# Fitting a nanobody to a polar surface on a DUF2188 protein

How do you grip a surface that is already comfortable in water? This site, on a DUF2188 domain-containing protein from Corynebacterium bovis, mixes charged and amide side chains with a few nonpolar ones. Each polar group a binder covers gives up water and needs a partner in return.

The target: MSDNENANVHQTWDQDRQQWKVQSEGAEQAASYHDTEEEAREAAQTIARNRGTDWIKHRQEDNTIQERRSYSE

The starting nanobody: QVQLQESGGGLVQAGGSLRLSCAVSGSISRLSNMDWYRQAPGKQRELVASLGRRGNANYADSVKGRFTITRDNAKNTVYLQMNSLKPEDTAVYYCHALDGSASPTGEGEHYWGQGTQVTVSS

Predicted complex (target, then binder):
Amino acid sequence: MSDNENANVHQTWDQDRQQWKVQSEGAEQAASYHDTEEEAREAAQTIARNRGTDWIKHRQEDNTIQERRSYSE
Amino acid sequence: QVQLQESGGGLVQAGGSLRLSCAVSGSISRLSNMDWYRQAPGKQRELVASLGRRGNANYADSVKGRFTITRDNAKNTVYLQMNSLKPEDTAVYYCHALDGSASPTGEGEHYWGQGTQVTVSS
């Protein structure tokens, strides 16, 4: 199910690539990979803002949720 | 829009070397990630090497120190140099690209080649 237009957007660390991954909740594949936290945040927040959903950032070291911002009204 | 074509696979004795090539139709410079995956019979496909937009490379532990991923933008080609090959490296190797640039909708474009067989005999 790839109805990503309403999905929250996760920012997670990909250990195999040593990159930040941006991926829609429920998607099988990443939307993008970024070398820095800031680049990944900008990309992920842009997607979430355009959808009116949440950006969800995970901690690099243990993949737990660190921060969340909603762009719904 | 982007097509990937692998070549360079074949049969090689353990300890030998092969260089795989992935020819890219379209602009390689817009692709944010270029990768090699492999899949052995009965196993899941696994990431072997990844190359980010800035040229940072990362490798699976099983191939680190033996394999090298590079790109040649002038030739629109990504390479996987495989040295000190072992029978467990036997697999179909796939080139993969992600164009994650520019879309405000956040949908990346994933491209896969057809694969090239590498067989390492003892």

All the structures and outcomes here are computed, and none is measured. Numbering runs sequentially along each chain, without an antibody numbering scheme. Each round edits the baseline, the best design so far.

## Glycine 100 to threonine

We begin in the binder's CDR3 loop, where Gly100 only grazes the target's Ala31 and Ser32. With threonine, the modelled interaction gets stronger, and this becomes the baseline.

Thr100 rests against Ser32, probably filling space that glycine leaves empty. The gain comes even though the binder's Thr105 loses its backbone hydrogen bond to target Arg51.

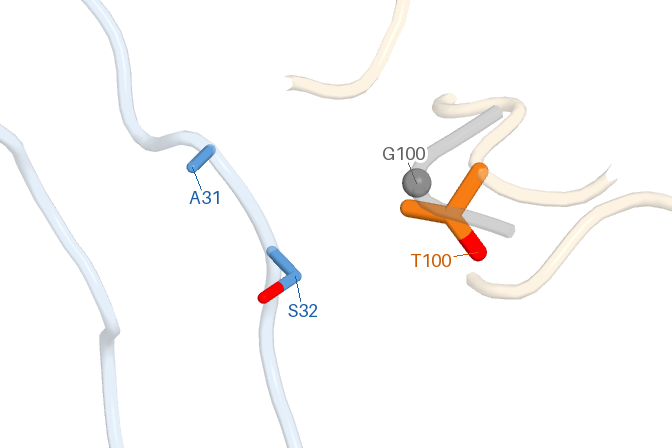
Glycine 100 to threonine beside Ala31 and Ser32, with the old side chain gray, the new one orange and target residues blue. Dashes in these pictures mark polar contacts in a single prediction; the discussion ignores those that don't recur across predictions.

## Threonine 100 to leucine

Now the threonine touching target Ser32 becomes leucine. The predicted effect is negative, so threonine stays.

Leucine touches Ser32 too, so the contacts do not explain the difference. Perhaps this spot suits a compact, partly polar side chain.

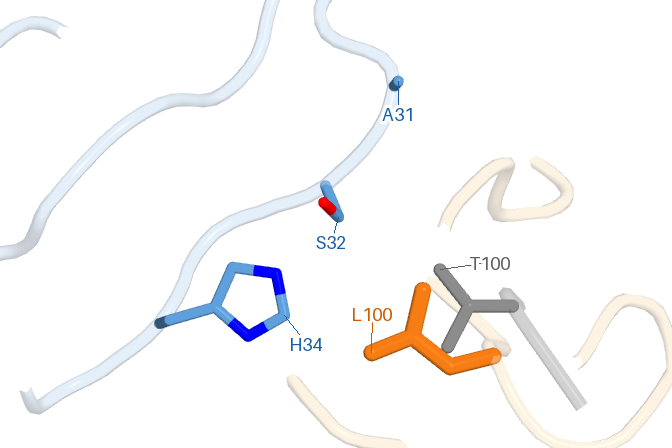
Threonine 100 to leucine, with target Ala31, Ser32 and His34.

## Asparagine 33 to isoleucine

In CDR1, Asn33 hydrogen-bonds to target Gln19 and lies against target Tyr33. Put isoleucine there, and the modelled interaction gets much weaker.

No reliable binding arrangement emerges. Isoleucine cannot hydrogen-bond through its side chain, which may leave Gln19 without a partner.

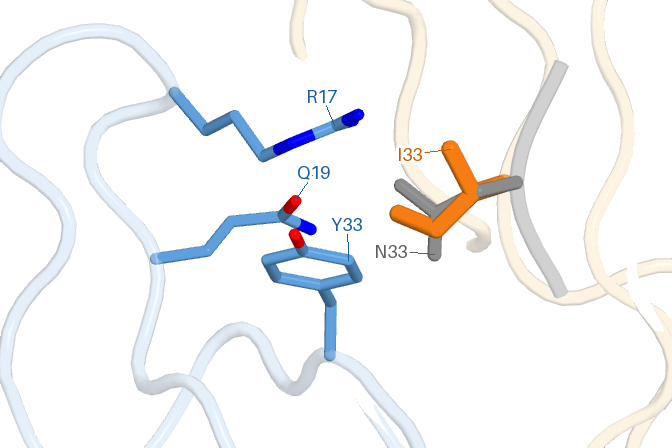
Asparagine 33 to isoleucine, with target Arg17, Gln19 and Tyr33.

## Leucine 98 to histidine

Leu98, in CDR3, covers Ser32 and Tyr33 on a target strand. Histidine here has a strongly negative predicted effect.

The complex cannot be placed with confidence. A flat, polar ring is probably a poor substitute for leucine's hydrocarbon.

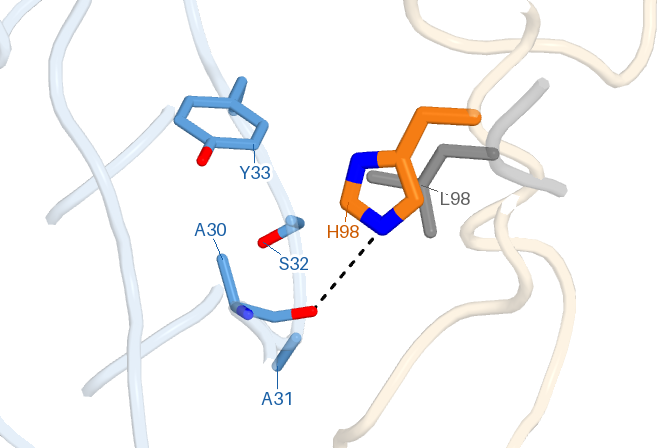
Leucine 98 to histidine, with target Ala30, Ala31, Ser32 and Tyr33.

## Glutamate 107 to histidine

Further along CDR3, Glu107 forms a salt bridge with target Arg51 and a hydrogen bond with target Ser24. On changing to histidine, the modelled interaction becomes far weaker.

His107 instead hydrogen-bonds to the target's Asp3 and touches its Ala31 and Ile47. Losing the charge pair may matter, but so may lost packing elsewhere, at the binder's Asn33 and Leu47.

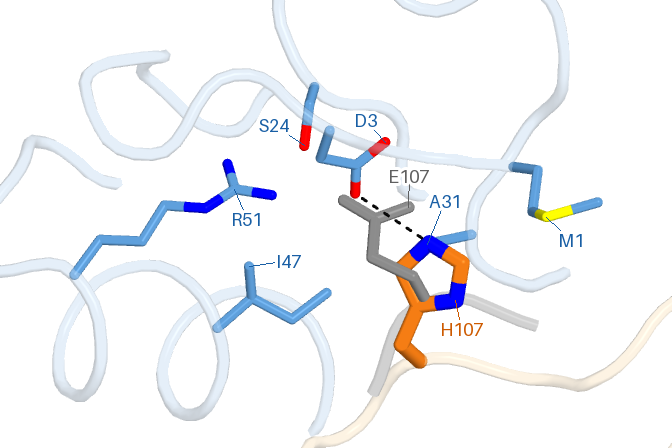
Glutamate 107 to histidine, with target residues including Asp3, Ser24, Ala31, Ile47 and Arg51.

## Arginine 54 to tyrosine

Turn to CDR2, where Arg54 forms salt bridges with the target's Asp35 and Glu39. For tyrosine, the predicted effect is negative.

Tyr54 only brushes Glu39. This acidic patch seems to want the positive charge.

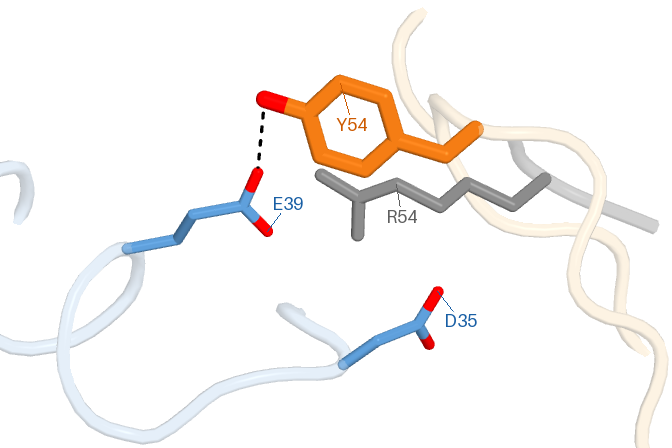
Arginine 54 to tyrosine, with target Asp35 and Glu39.

## Asparagine 58 to serine

Asn58, also in CDR2, hydrogen-bonds to the backbone of target Arg17 and sits against that residue and Gln18. Shorten it to serine, and the modelled interaction gets weaker.

Ser58 still touches Arg17 but apparently cannot reach its backbone or Gln18. A new hydrogen bond from the binder's Ser50 to Arg17 does not make up the difference.

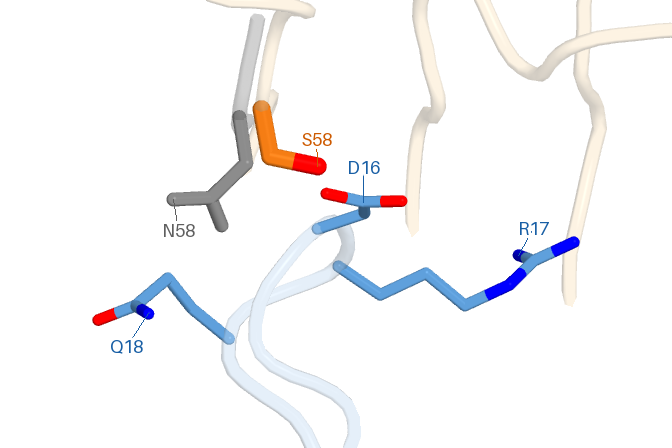
Asparagine 58 to serine, with target Asp16, Arg17 and Gln18.

## Asparagine 33 to leucine

Back to Asn33, which meets the target's Gln19 and Tyr33, this time with leucine. The predicted effect is strongly negative.

Again there is no dependable bound structure. Leucine is close to asparagine in shape, so the missing amide is the likely cause.

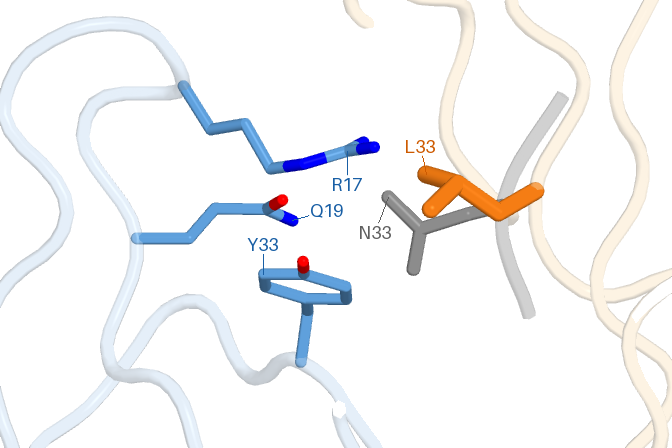
Asparagine 33 to leucine, with target Arg17, Gln19 and Tyr33.

## Histidine 110 to asparagine

His110, in CDR3, leans on target Gln29 and hydrogen-bonds to the backbone of target Ala30. Asparagine makes the modelled interaction weaker.

Both contacts survive, although the binder's Glu107 loses its bond to target Ser24. The cause is unclear; perhaps a ring covers Gln29 better.

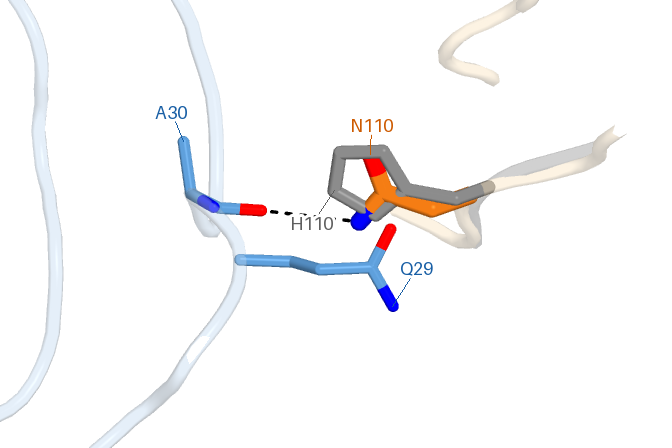
Histidine 110 to asparagine, with target Gln29 and Ala30.

## Serine 50 to aspartate

Ser50, in CDR2, makes only glancing contact with target Arg17. With aspartate, the modelled interaction gets much weaker.

No confident complex forms. You might expect a salt bridge, but the binder's Asp35 already pairs with Arg17, and another acid nearby may be repelled or costly to bury.

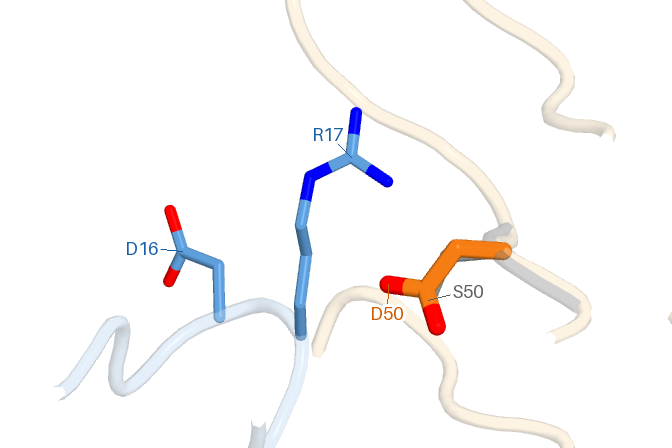
Serine 50 to aspartate, laid onto the earlier design's pose, with target Asp16 and Arg17.

## Leucine 98 to threonine

Next, Leu98, lying over the target's Ser32 and Tyr33, becomes threonine. The predicted effect is negative, and large.

The binding arrangement is again uncertain. Taken with histidine, this suggests a need for leucine's nonpolar surface and fit.

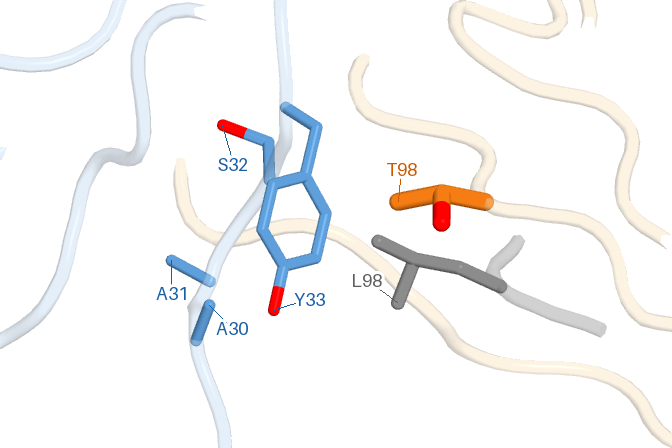
Leucine 98 to threonine, with target Ala30, Ala31, Ser32 and Tyr33.

## Serine 50 to arginine

What about arginine in place of Ser50, at the edge of target Arg17? The modelled interaction gets weaker.

Yet Arg50 hydrogen-bonds to Arg17's backbone, touches Arg17 and Gln19, and forms a salt bridge with target Asp35. Meanwhile the binder's Asn58 loses hold of Arg17 and bonds to the backbone of target Asp16. Bulk and like charge beside Arg17 may outweigh the added contacts.

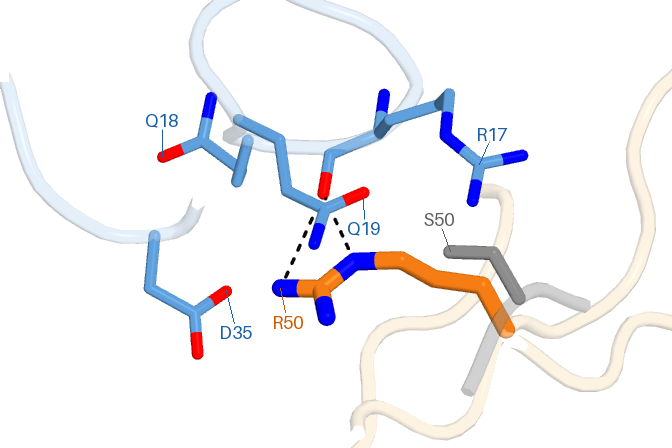
Serine 50 to arginine, with target Arg17, Gln18, Gln19 and Asp35.

## Serine 50 to asparagine

The same serine, just skimming target Arg17, now becomes asparagine. The predicted effect is positive, and Asn50 joins Thr100 in the baseline.

Asn50 lies against Arg17 and hydrogen-bonds to its backbone. The binder's Asn33 gains a bond to Arg17 while losing contact with target Tyr33, and Asn58 switches its bond to the backbone of target Asp16. A neutral amide plausibly supplies reach without the charge of aspartate or arginine.

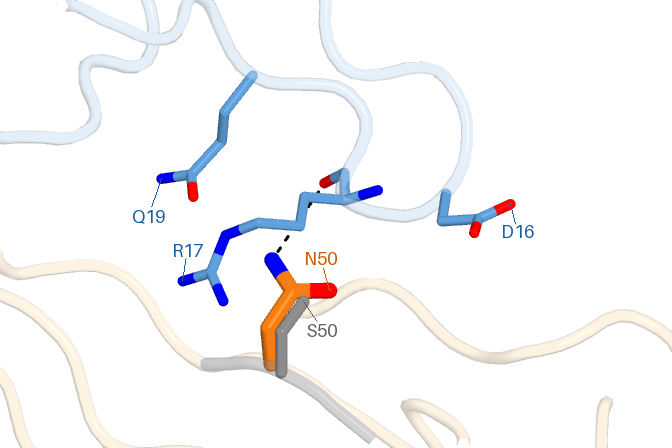
Serine 50 to asparagine, with target Asp16, Arg17 and Gln19.

## Histidine 110 to tyrosine

We return to His110, against the target's Gln29 and Ala30 backbone, and substitute tyrosine. The modelled interaction gets weaker.

Tyr110 keeps those contacts and adds packing with Ala30, but the binder's framework Tyr37 loses its hydrogen bond to target Arg17. The larger ring may shift the whole nanobody. With asparagine also falling short, histidine's size may be the best fit.

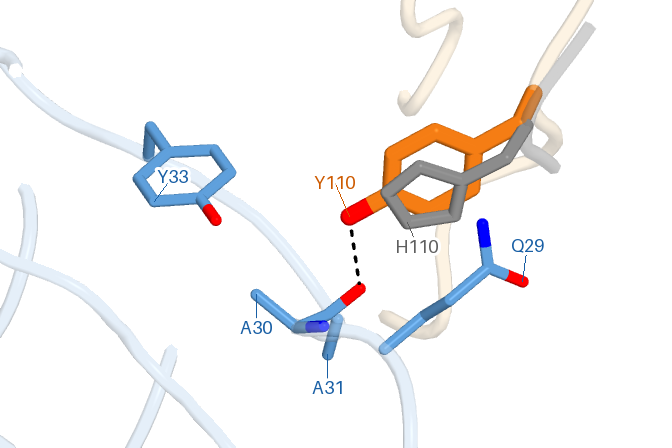
Histidine 110 to tyrosine, with target Gln29, Ala30, Ala31 and Tyr33.

## Asparagine 33 to arginine

In this baseline, Asn33 hydrogen-bonds to the target's Arg17 and Gln19. Arginine in its place has a strongly negative predicted effect.

No trustworthy complex results. Arginine can donate hydrogen bonds, but it is long and brings positive charge near Arg17. The position seems to need something both small and polar.

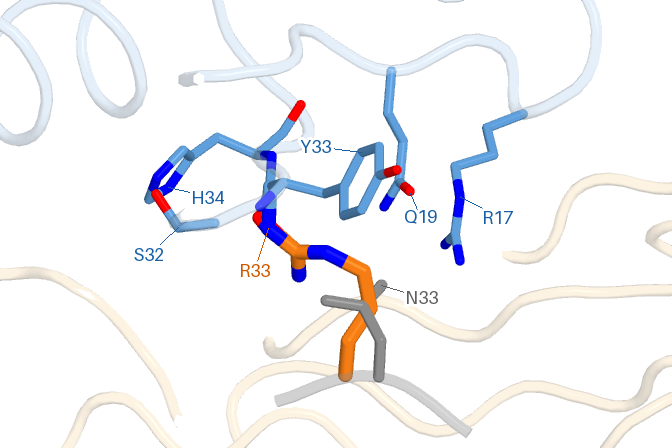
Asparagine 33 to arginine, with target residues including Arg17, Gln19 and Tyr33.

## Aspartate 35 to tyrosine

The binder's Asp35, in CDR1, forms a salt bridge with target Arg17. Swap in tyrosine, and the modelled interaction gets far weaker.

The nanobody has no well-defined placement. The edit removes Arg17's countercharge and adds bulk, and either could be responsible.

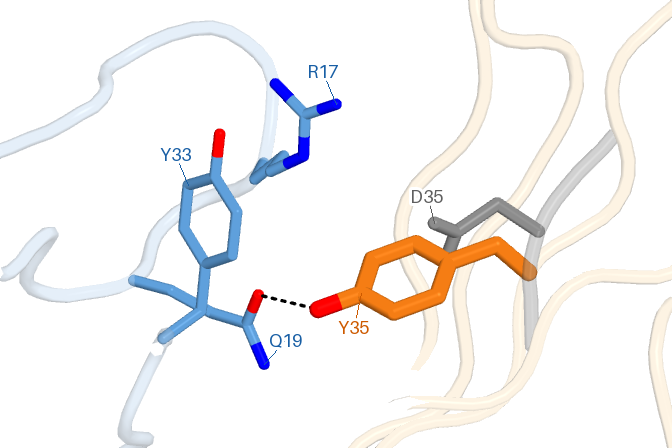
Aspartate 35 to tyrosine, with target Arg17, Gln19 and Tyr33.

## Glycine 52 to asparagine

Gly52, in CDR2, lightly touches target Gln19. For asparagine, the predicted effect is strongly negative.

Asn52 meets and hydrogen-bonds to target Asp35, but the binder's Asn33 and Asn50 both lose their bonds to Arg17. A side chain here probably pushes its neighbours out of position.

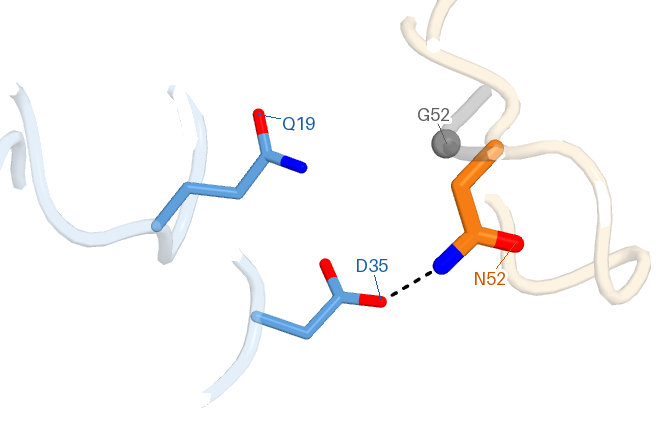
Glycine 52 to asparagine, with target Gln19 and Asp35.

## Serine 103 to leucine

Ser103, in CDR3, has no lasting contact with the target. With leucine, the modelled interaction gets stronger, and the edit is carried forward.

Leu103 settles against the target's Ala31 and Ile47, and the binder's Pro104 now meets Thr46 and Ile47 on the target helix. Covering this nonpolar patch probably pays for Glu107 losing its links to Ser24 and Arg51, so that salt bridge is dispensable here. The binder's Asn58 also returns to the Arg17 backbone.

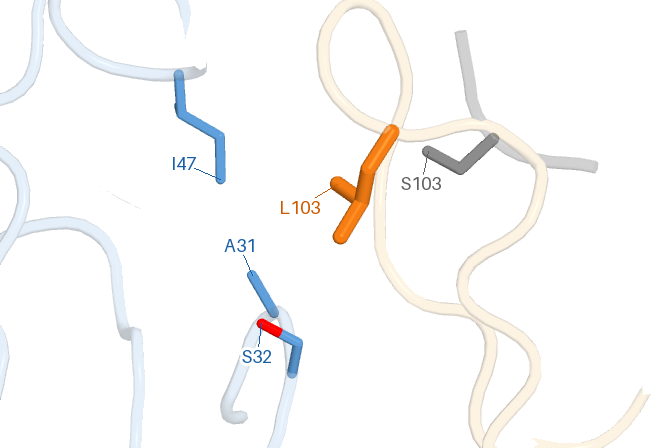
Serine 103 to leucine, with target Ala31, Ser32 and Ile47.

## What this target wants

The best design carries glycine 100 to threonine, serine 50 to asparagine and serine 103 to leucine. Its modelled interaction is much stronger than the starting design's, with a confidently predicted interface.

Its sequence: QVQLQESGGGLVQAGGSLRLSCAVSGSISRLSNMDWYRQAPGKQRELVANLGRRGNANYADSVKGRFTITRDNAKNTVYLQMNSLKPEDTAVYYCHALDTSALPTGEGEHYWGQGTQVTVSS

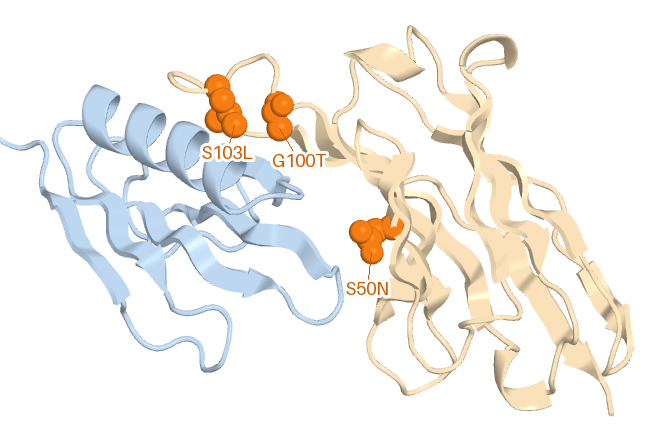
The final complex, with the target pale blue, the binder pale orange and side chains that differ from the start as orange spheres.

The predictions favor a precise polar network around the target's Arg17 and Gln19. Binder Asp35 supplies the countercharge, Asn50 and Asn58 bond to the Arg17 backbone, and Asn33 partners Gln19. Framework Tyr37 and Leu47 also contact Arg17, though neither is varied here. Nearby, they favor keeping Gly52 small and Arg54 positive, facing target Glu39.

In CDR3, they favor leucine at 98 over the target's Ser32 and Tyr33, compact threonine at 100, leucine at 103 against Ala31 and Ile47, and histidine at 110 beside Gln29. Glutamate, finally bonded to target Asn4, is preferred to histidine at 107.

They disfavor nonpolar or long side chains at binder position 33, either charge at 50, a bulky neutral ring at 35 and polar replacements at 98. Above all, be wary of a new contact that disturbs the network around Arg17.